# Reading a nanobody interface on a Legionellales acetyltransferase

The surface this nanobody covers is mostly β-strand, with a helix along one side and several loops around the rim, and it mixes hydrophobic patches with acidic and basic side chains. It belongs to a ribosomal-protein-alanine N-acetyltransferase from Legionellales. All structures and binding effects described here are computed, and none has been tested in the lab.

Target sequence: MNHDIPIVIRPMQSRDVPVVTQIAKMVMPYSWSESIFQDCLQGDYQAWVMQQGSLDIANAVLGFIVSLVQVGEGQILKVAIRQRVQGQGYGRQLVEHALTKMQQDINRIFLEVRISNSQALAFYQSLGFKAVGQRRDYYRTDDGREDAVIMEKVIEHQTN

Starting nanobody: QVKLEESGGGLVQAGRSLRLSCAASEHELRFYTMGWFRQAPGKERESVAVISGSGDRTSYADSVKGRFTISRDNAKKTLYLQMNSLKPEDTAVYYCAARSFLFVGFRSWGQGTQVTVSS

Here is the predicted structure of the unmutated complex.
Amino acid sequence: MNHDIPIVIRPMQSRDVPVVTQIAKMVMPYSWSESIFQDCLQGDYQAWVMQQGSLDIANAVLGFIVSLVQVGEGQILKVAIRQRVQGQGYGRQLVEHALTKMQQDINRIFLEVRISNSQALAFYQSLGFKAVGQRRDYYRTDDGREDAVIMEKVIEHQTN
Amino acid sequence: QVKLEESGGGLVQAGRSLRLSCAASEHELRFYTMGWFRQAPGKERESVAVISGSGDRTSYADSVKGRFTISRDNAKKTLYLQMNSLKPEDTAVYYCAARSFLFVGFRSWGQGTQVTVSS
Repeated sequence: MNHDIPIVIRPMQSRDVPVVTQIAKMVMPYSWSESIFQDCLQGDYQAWVMQQGSLDIANAVLGFIVSLVQVGEGQILKVAIRQRVQGQGYGRQLVEHALTKMQQDINRIFLEVRISNSQALAFYQSLGFKAVGQRRDYYRTDDGREDAVIMEKVIEHQTN
Repeated sequence: QVKLEESGGGLVQAGRSLRLSCAASEHELRFYTMGWFRQAPGKERESVAVISGSGDRTSYADSVKGRFTISRDNAKKTLYLQMNSLKPEDTAVYYCAARSFLFVGFRSWGQGTQVTVSS
């Protein structure tokens, strides 16, 4: 049983990019290239991996999240979990981690979800996101395109 | 994809002001981070100013702080750069750019407008 091996969320490193790219390819359509993930290791991006156990084994990587903070606005750009470990709350842990790490200097966080992805819509609503817009024909599908729902979470900072 | 077109460049004396405009083709422009970039001959393109989708947050290069103001009017689908107290060092081609939430980096760019500041 793997529940005795701790789950660790740590910064993504260049060595993780091949496995991160493979995870994305396996679980989402029209996934990013390695060069795009490498770009997310720099600048205003924050990229995290979730792994089980030791840092030395790339196959221990269970999932990843990429976020961006720019001009006081946060964005969740990609999140994925290996299919074999989905449905165990790991996606939620990754998103909550990223939200915590972003919140110091932002007033709102945005993301986009395929309109057909009612599970993701409900999940982000449970985290305090609300639908605020829609982009027509934004995401590719096998036989056309579908709309994206834009969701926003407002961050209220406790200042005096 | 967003189509962007800059206007308002030209020749101007140092110490004077100039206002650049950028017209955008996107009706949901509020969901794009936008910015002005510039490139002088022989130099790399540099960020000048960036503005949030709503327009309530901005960021500036140190070299232009206090002199340049970025703003946007989402109803008119227009981005602006007010450039005050111009210096010869501000001479460059100025580019309007937009970044959607789906893509990494600024992926939509205008063709540029020349600003030349004479002594």

Numbering runs sequentially along each chain, with no antibody scheme. Edits are always in the binder, and each step is made on, and compared with, the best design so far.

## Step 1: F103E

The binder's F103, in CDR3, only grazes the target's Y138. With F103E under evaluation, the result is a tighter predicted binder than the starting design.

The glutamate makes only marginal contact, now with the target's Y45, and the binder's R99 comes away from target L68. These contacts don't explain the gain, though a largely unused aromatic ring may simply be better replaced by something polar. F103E is carried forward.

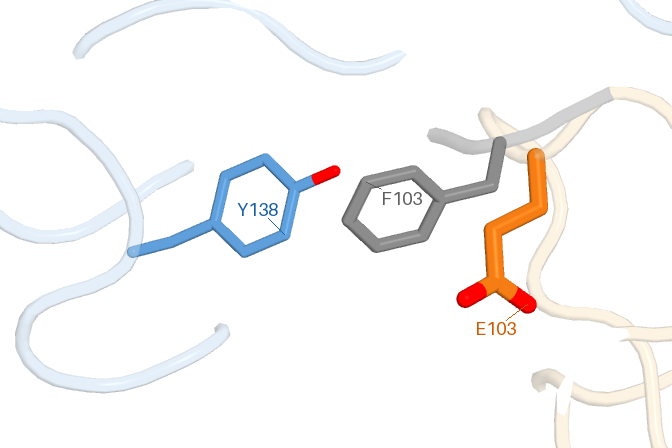
F103E beside the target's Y138, with the old side chain in gray, the new one in orange and target residues in blue. In every panel, a dashed line is a polar contact in that particular model; the text goes by what most predictions agree on, which may be fewer bonds.

## Step 2: G53I/F101I

In CDR2, G53 hardly reaches the target's E73, while F101 in CDR3 rests against target Q75, F110 and I150. G53I/F101I yields a binder predicted to grip the target more firmly.

I53 lies against the target's Q75 and F110 and hydrogen-bonds to E73 through its backbone, and the binder's S52 and S54 now bond to E73 too. I101 nestles among target F110, L111, E112 and I150. Plausibly one isoleucine fills an empty space while the other fits the strand surface well, but their shares can't be separated. Both are kept.

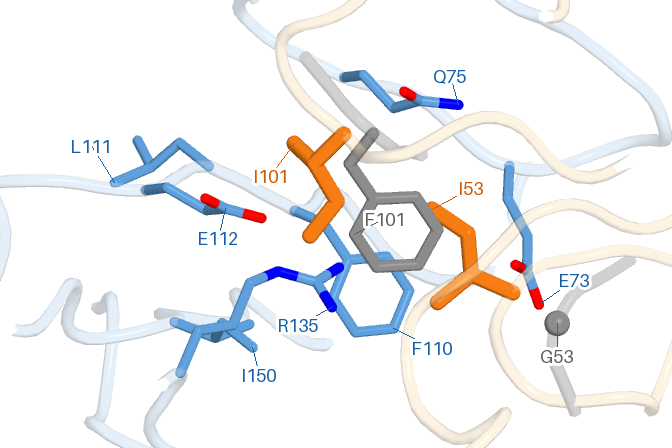
G53I and F101I with the target's E73, Q75, F110, L111, E112 and I150.

## Step 3: E28D/I101F

E28 in CDR1 has no lasting contact with the target, and I101 sits among target F110, L111, E112 and I150. The E28D/I101F variant's predicted affinity decreases.

D28 stays out of contact, and F101 meets the same neighbors as the isoleucine. Elsewhere, the binder's L102 leaves target E112 and gains a backbone bond to W32, while binder R30 loses its bond to the target's V132 backbone. The larger ring may be nudging CDR3, although it isn't tested alone. Neither edit is retained.

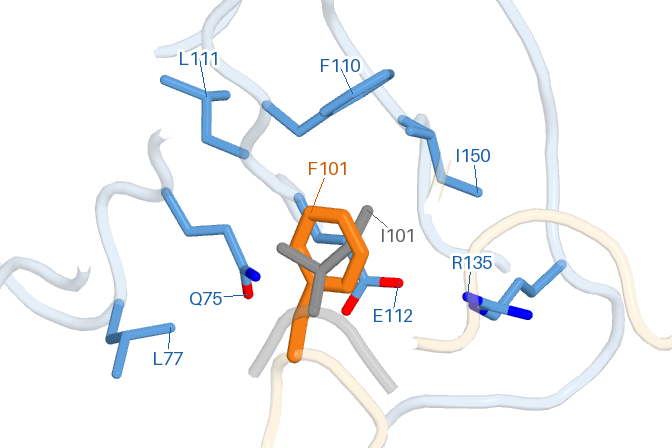
I101F among the target's F110, L111, E112 and I150.

## Step 4: E28D/L102S

E28 is again clear of the target, while L102 in CDR3 leans on target L77, E112, Y138 and Y139. This pair produces a binder modeled as tighter than the best design so far.

S102 hydrogen-bonds to the target's E112 through both backbone and side chain, and a hydroxyl probably suits that carboxylate better than a leucine does. D28 still touches nothing, and binder R30 again loses its bond to target V132. The contacts point to the serine, without isolating it. Both edits go forward.

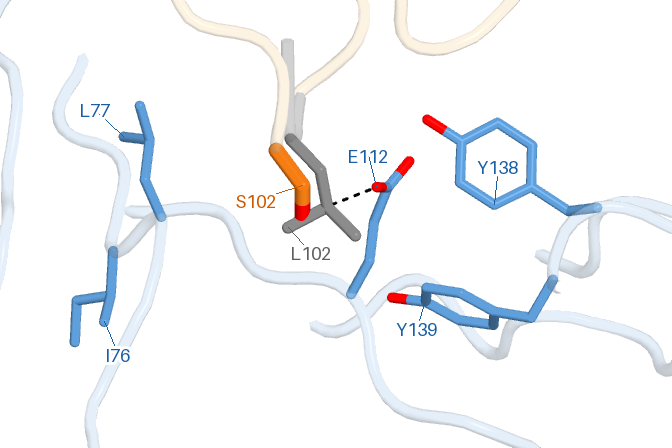
L102S with the target's L77, E112, Y138 and Y139.

## Step 5: S52H/I53Y

The binder's S52 sits against target V71 and E73 and hydrogen-bonds to the latter. I53 bonds to E73 through its backbone and covers target Q75 and F110. S52H/I53Y gives a binder expected to grip far less firmly.

No reliable bound arrangement emerges, so there are no new contacts to read. Adjacent rings may be too bulky for this close-fitting stretch of CDR2. The pair is dropped.

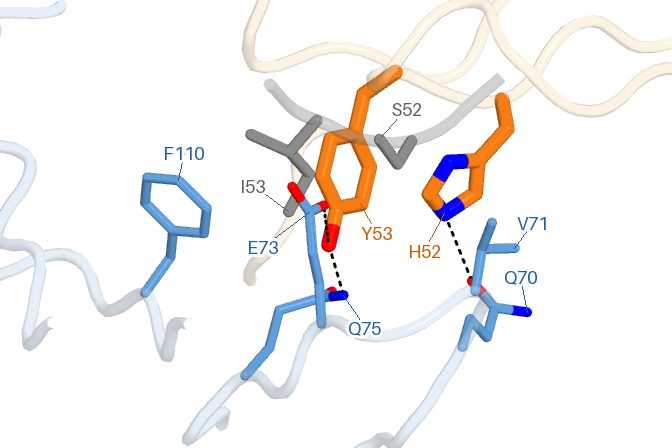
S52H and I53Y near the target's V71, E73, Q75 and F110.

## Step 6: S54G

S54 in CDR2 bonds to the target's E73 through backbone and hydroxyl, and touches target R108. Predicted affinity is essentially maintained in the S54G variant.

Glycine keeps the backbone bond to E73. Around it, some contacts with target Q70 and Q75 fade while bonds to N107 and R135 appear. The serine hydroxyl therefore looks dispensable, but removing it brings no clear gain, so S54 stays.

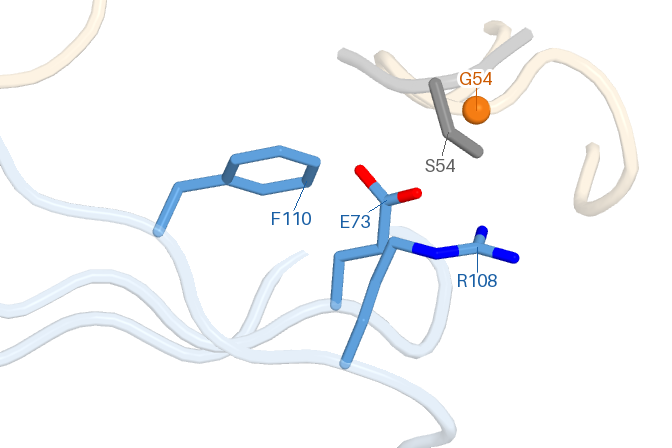
S54G beside the target's E73, R108 and F110.

## Step 7: I101V

The binder's I101 currently touches target Q75, F110, L111, E112 and I150. Here I101V is the edit on test, and the result is predicted to bind about as tightly as the best design so far.

Valine no longer reaches Q75 or I150 but holds on to F110, L111 and E112. That central contact seems to be enough for a β-branched side chain. I101 remains.

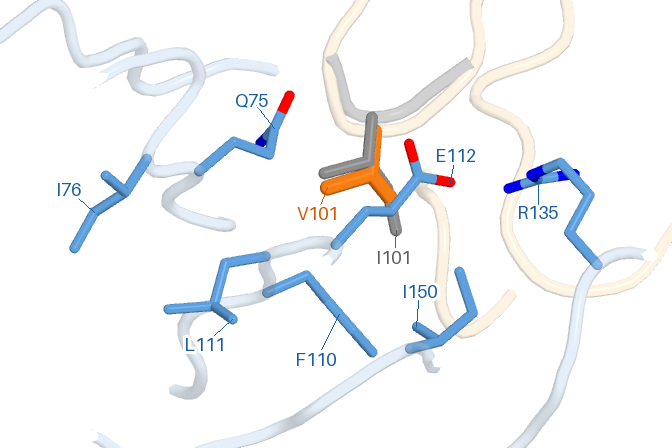
I101V with the target's Q75, F110, L111, E112 and I150.

## Step 8: S52N

The binder's S52 lies against target V71 and E73, with a hydrogen bond to E73. S52N yields a binder whose modeled grip is about as firm.

Asparagine touches the same residues but bonds to the V71 backbone instead. Binder S54 gains a bond to target R108, while some contacts with Q70 and Q75 lapse. It looks like an even trade between small polar side chains, and the edit is not adopted.

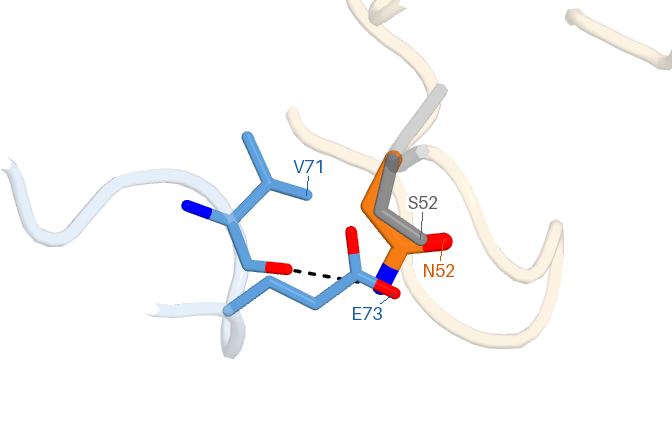
S52N next to the target's V71 and E73.

## Step 9: S52H/R99Y

S52 occupies its spot by the target's V71 and E73, and R99 in CDR3 hydrogen-bonds to target Q70 and Q75. The S52H/R99Y variant's computed affinity falls sharply.

As in step 5, the complex can't be placed with any certainty. Histidine at 52 is common to both cases, which makes crowding there a suspect, but replacing the arginine could contribute too. Both edits are discarded.

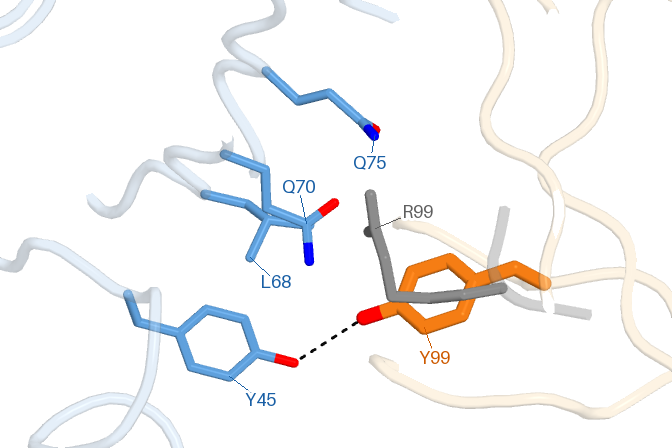
R99Y near the target's Y45, L68, Q70 and Q75.

## Step 10: S59Y/I101V

S59 in CDR2 just brushes the target's V71, and I101 spans the target's strands from Q75 to I150. Together, S59Y/I101V make a binder predicted to be about as tight as the best design so far.

The tyrosine also only skims V71, so its extra bulk apparently goes unused. V101 again falls short of I150, and binder S102 adds a bond to target Y138. Neither edit is taken up.

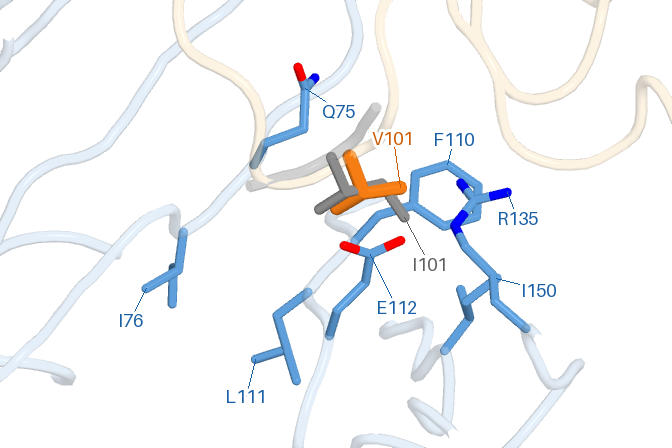
I101V amid the target's Q75, F110, L111, E112 and I150.

## Step 11: F31K/S54V

F31 in CDR1 covers the target's F110, V132, G133 and I150, with a backbone bond to R135. S54 bonds to target E73 and touches R108. F31K/S54V yields a binder expected to hold the target less firmly.

K31 bonds to the target's Q134 backbone and lies along R135 and I150, leaving F110, V132 and G133. V54 keeps the backbone bond to E73. Since step 6 shows that the hydroxyl can go, losing the aromatic cover is the likelier cause, though valine's bulk may also matter. The pair is set aside.

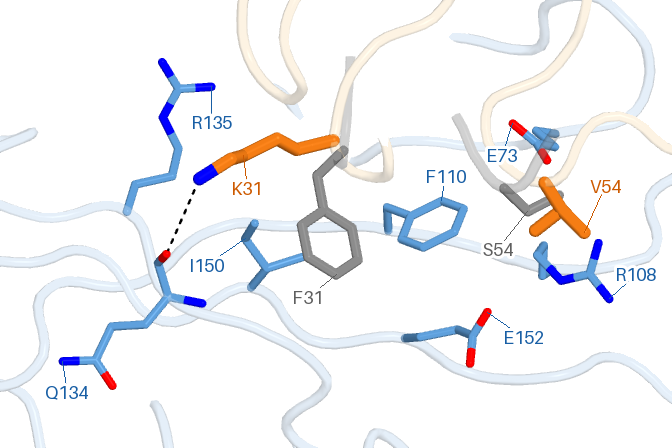
F31K and S54V with the target's E73, R108, F110, Q134, R135 and I150.

## Step 12: I53G/V104T

I53 rests on the target's Q75 and F110 and bonds to E73, while V104 in CDR3 tucks against target W32, I36, C40 and Y45. Predicted affinity drops steeply for the I53G/V104T variant.

G53 scarcely meets E73, and the bonds to it from binder S52 and the S54 backbone vanish. T104 keeps W32 and Y45, adding a backbone bond to the latter, but loses I36 and C40. Each edit gives up hydrophobic contact, so either could be responsible. Neither is kept.

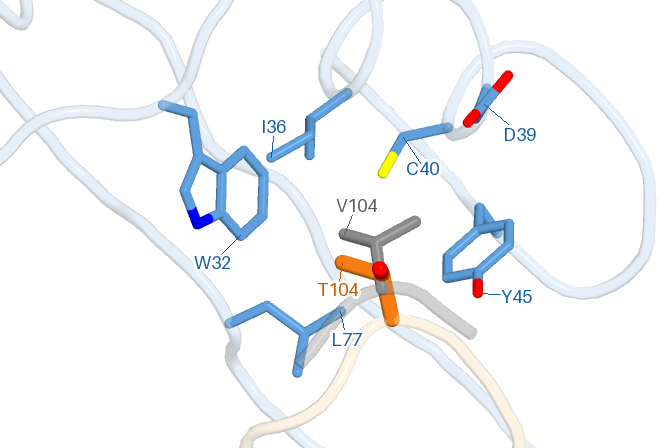
V104T with the target's W32, I36, C40 and Y45.

## Step 13: I53H

The binder's I53 bridges target Q75 and F110, with its backbone bonded to E73. Evaluated alone, I53H gives a much looser binder in the model.

Histidine touches F110 and bonds to E73 through its side chain, but the backbone bond and the Q75 contact are gone. The bonds to E73 from binder S52 and the S54 backbone go too. This suggests that isoleucine seats the whole loop in a way a flat, polar ring cannot. I53 stays.

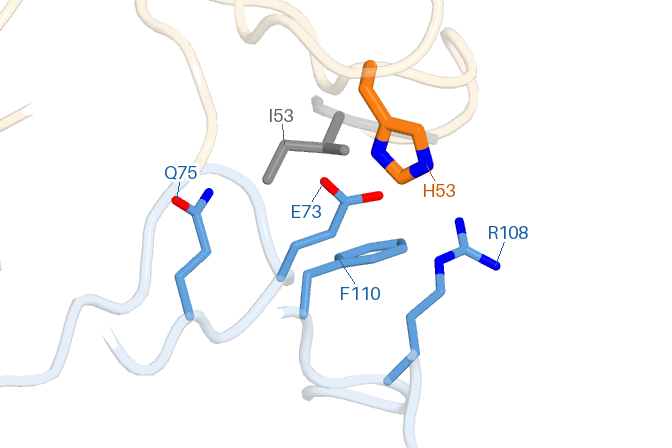
I53H with the target's E73, Q75, R108 and F110.

## Step 14: R30H

R30 in CDR1 bonds to the target's R135 only through its backbone. R30H yields a binder predicted to grip about as firmly.

Histidine makes the same backbone bond, so the side chain probably matters little here. The best design so far is unchanged.

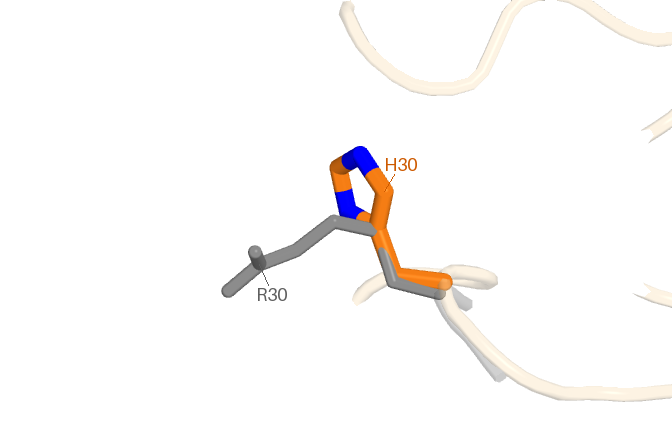
R30H, with no target residue near enough to be drawn.

## Step 15: I53S/R99Y

I53 sits over the target's Q75 and F110, and R99 bonds to target Q70 and Q75. The I53S/R99Y variant's expected affinity decreases greatly.

S53 bonds to E73 through backbone and hydroxyl but leaves Q75 and F110, and the neighboring binder serines again lose bonds to E73. Y99 trades the glutamines for a bond to target Y45 and contact with L68. The new bonds apparently can't replace the old arrangement, though the blame can't be divided. Both edits are dropped.

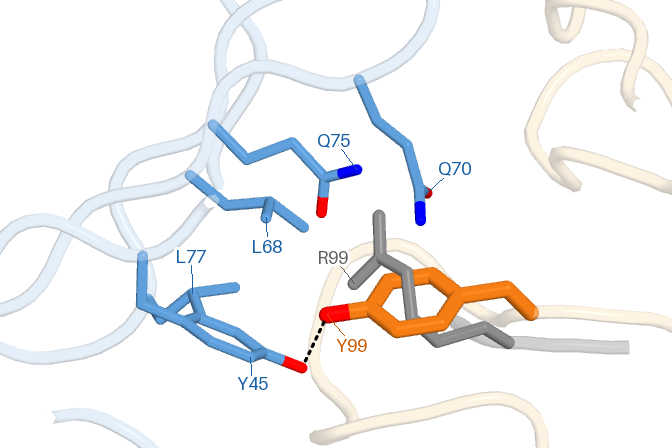
R99Y with the target's Y45, L68, Q70 and Q75.

## Step 16: R57Y/S102T

R57 in CDR2 touches the target's V71 and N107 and bonds to the backbones of G72 and D105. S102 bonds to target E112. With R57Y/S102T, the binder is predicted to be roughly as tight as the best design so far.

Y57 lies against target V71 and E73 and bonds to N107. T102 now just touches E112 and bonds to target Y138 instead. Both positions seem able to find other partners, unless opposing effects cancel. The edits are not carried forward.

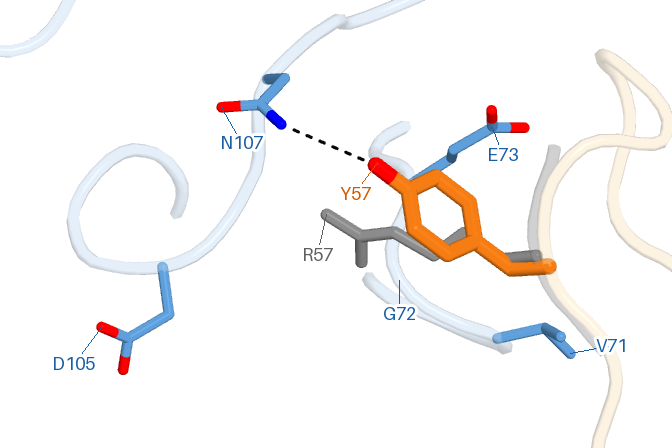
R57Y with the target's V71, G72, E73, D105 and N107.

## Step 17: S54D/S100D

S54 bonds to the target's E73 and touches R108, while S100 in CDR3 rests against target Y138 and bonds to it. S54D/S100D yields a binder with a far weaker predicted grip.

D54 forms a salt bridge with target R108 but loses its hold on E73. D100 pairs with target R135 but also sits close to the negative E112. Binder F31 slips off target F110 and V132 as well. Repulsion from the nearby glutamates probably outweighs the salt bridges, and neither edit is kept.

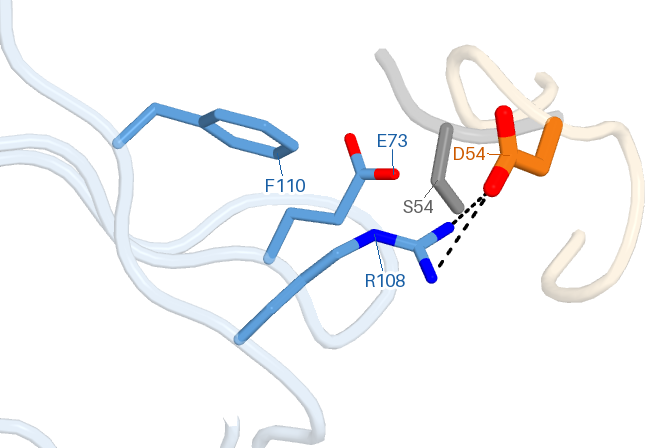
S54D with the target's E73, R108 and F110.

## The resulting design

The best design overall comes from step 4 and carries E28D/G53I/F101I/L102S/F103E. It is predicted to bind far more tightly than the starting nanobody, with a confidently modeled interface.

Final sequence: QVKLEESGGGLVQAGRSLRLSCAASEHDLRFYTMGWFRQAPGKERESVAVISISGDRTSYADSVKGRFTISRDNAKKTLYLQMNSLKPEDTAVYYCAARSISEVGFRSWGQGTQVTVSS

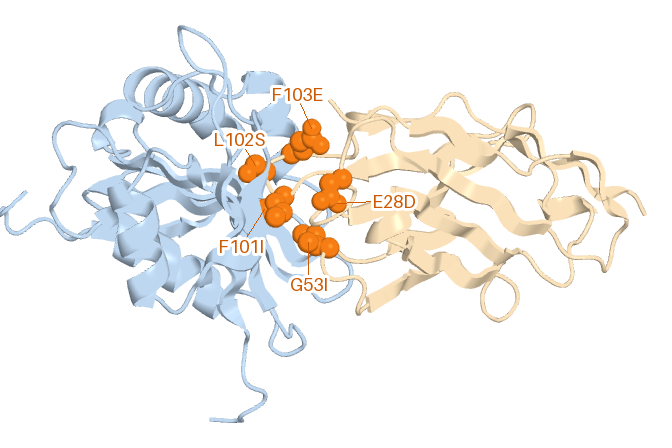
The whole final complex, with the target in pale blue, the binder in pale orange and the side chains that differ from the start as orange spheres.

## What this target wants

The predictions favor hydrophobic side chains gathered around the target's F110. That means isoleucine at binder position 53, where the evidence is clearest, isoleucine or valine at 101, and probably phenylalanine at 31. Binder V104 covers a separate patch by target W32, I36, C40 and Y45, and is probably best left nonpolar.

Around these, the models favor small polar residues: serine or asparagine at binder position 52, serine or glycine at 54 beside target E73, and serine or threonine at 102 beside target E112. Binder R99, bonded to target Q70 and Q75, and S100, bonded to Y138, look worth keeping, although neither is changed alone. Glutamate is preferred over phenylalanine at 103 for unclear reasons, and positions 28, 30, 57 and 59 appear more forgiving.

The predictions argue against histidine at 53 and, less directly, against other replacements there, a ring at 52 or 99, and aspartates at 54 and 100. The target's arginines have glutamates close by, so a new salt bridge alone is no reason to expect tighter binding.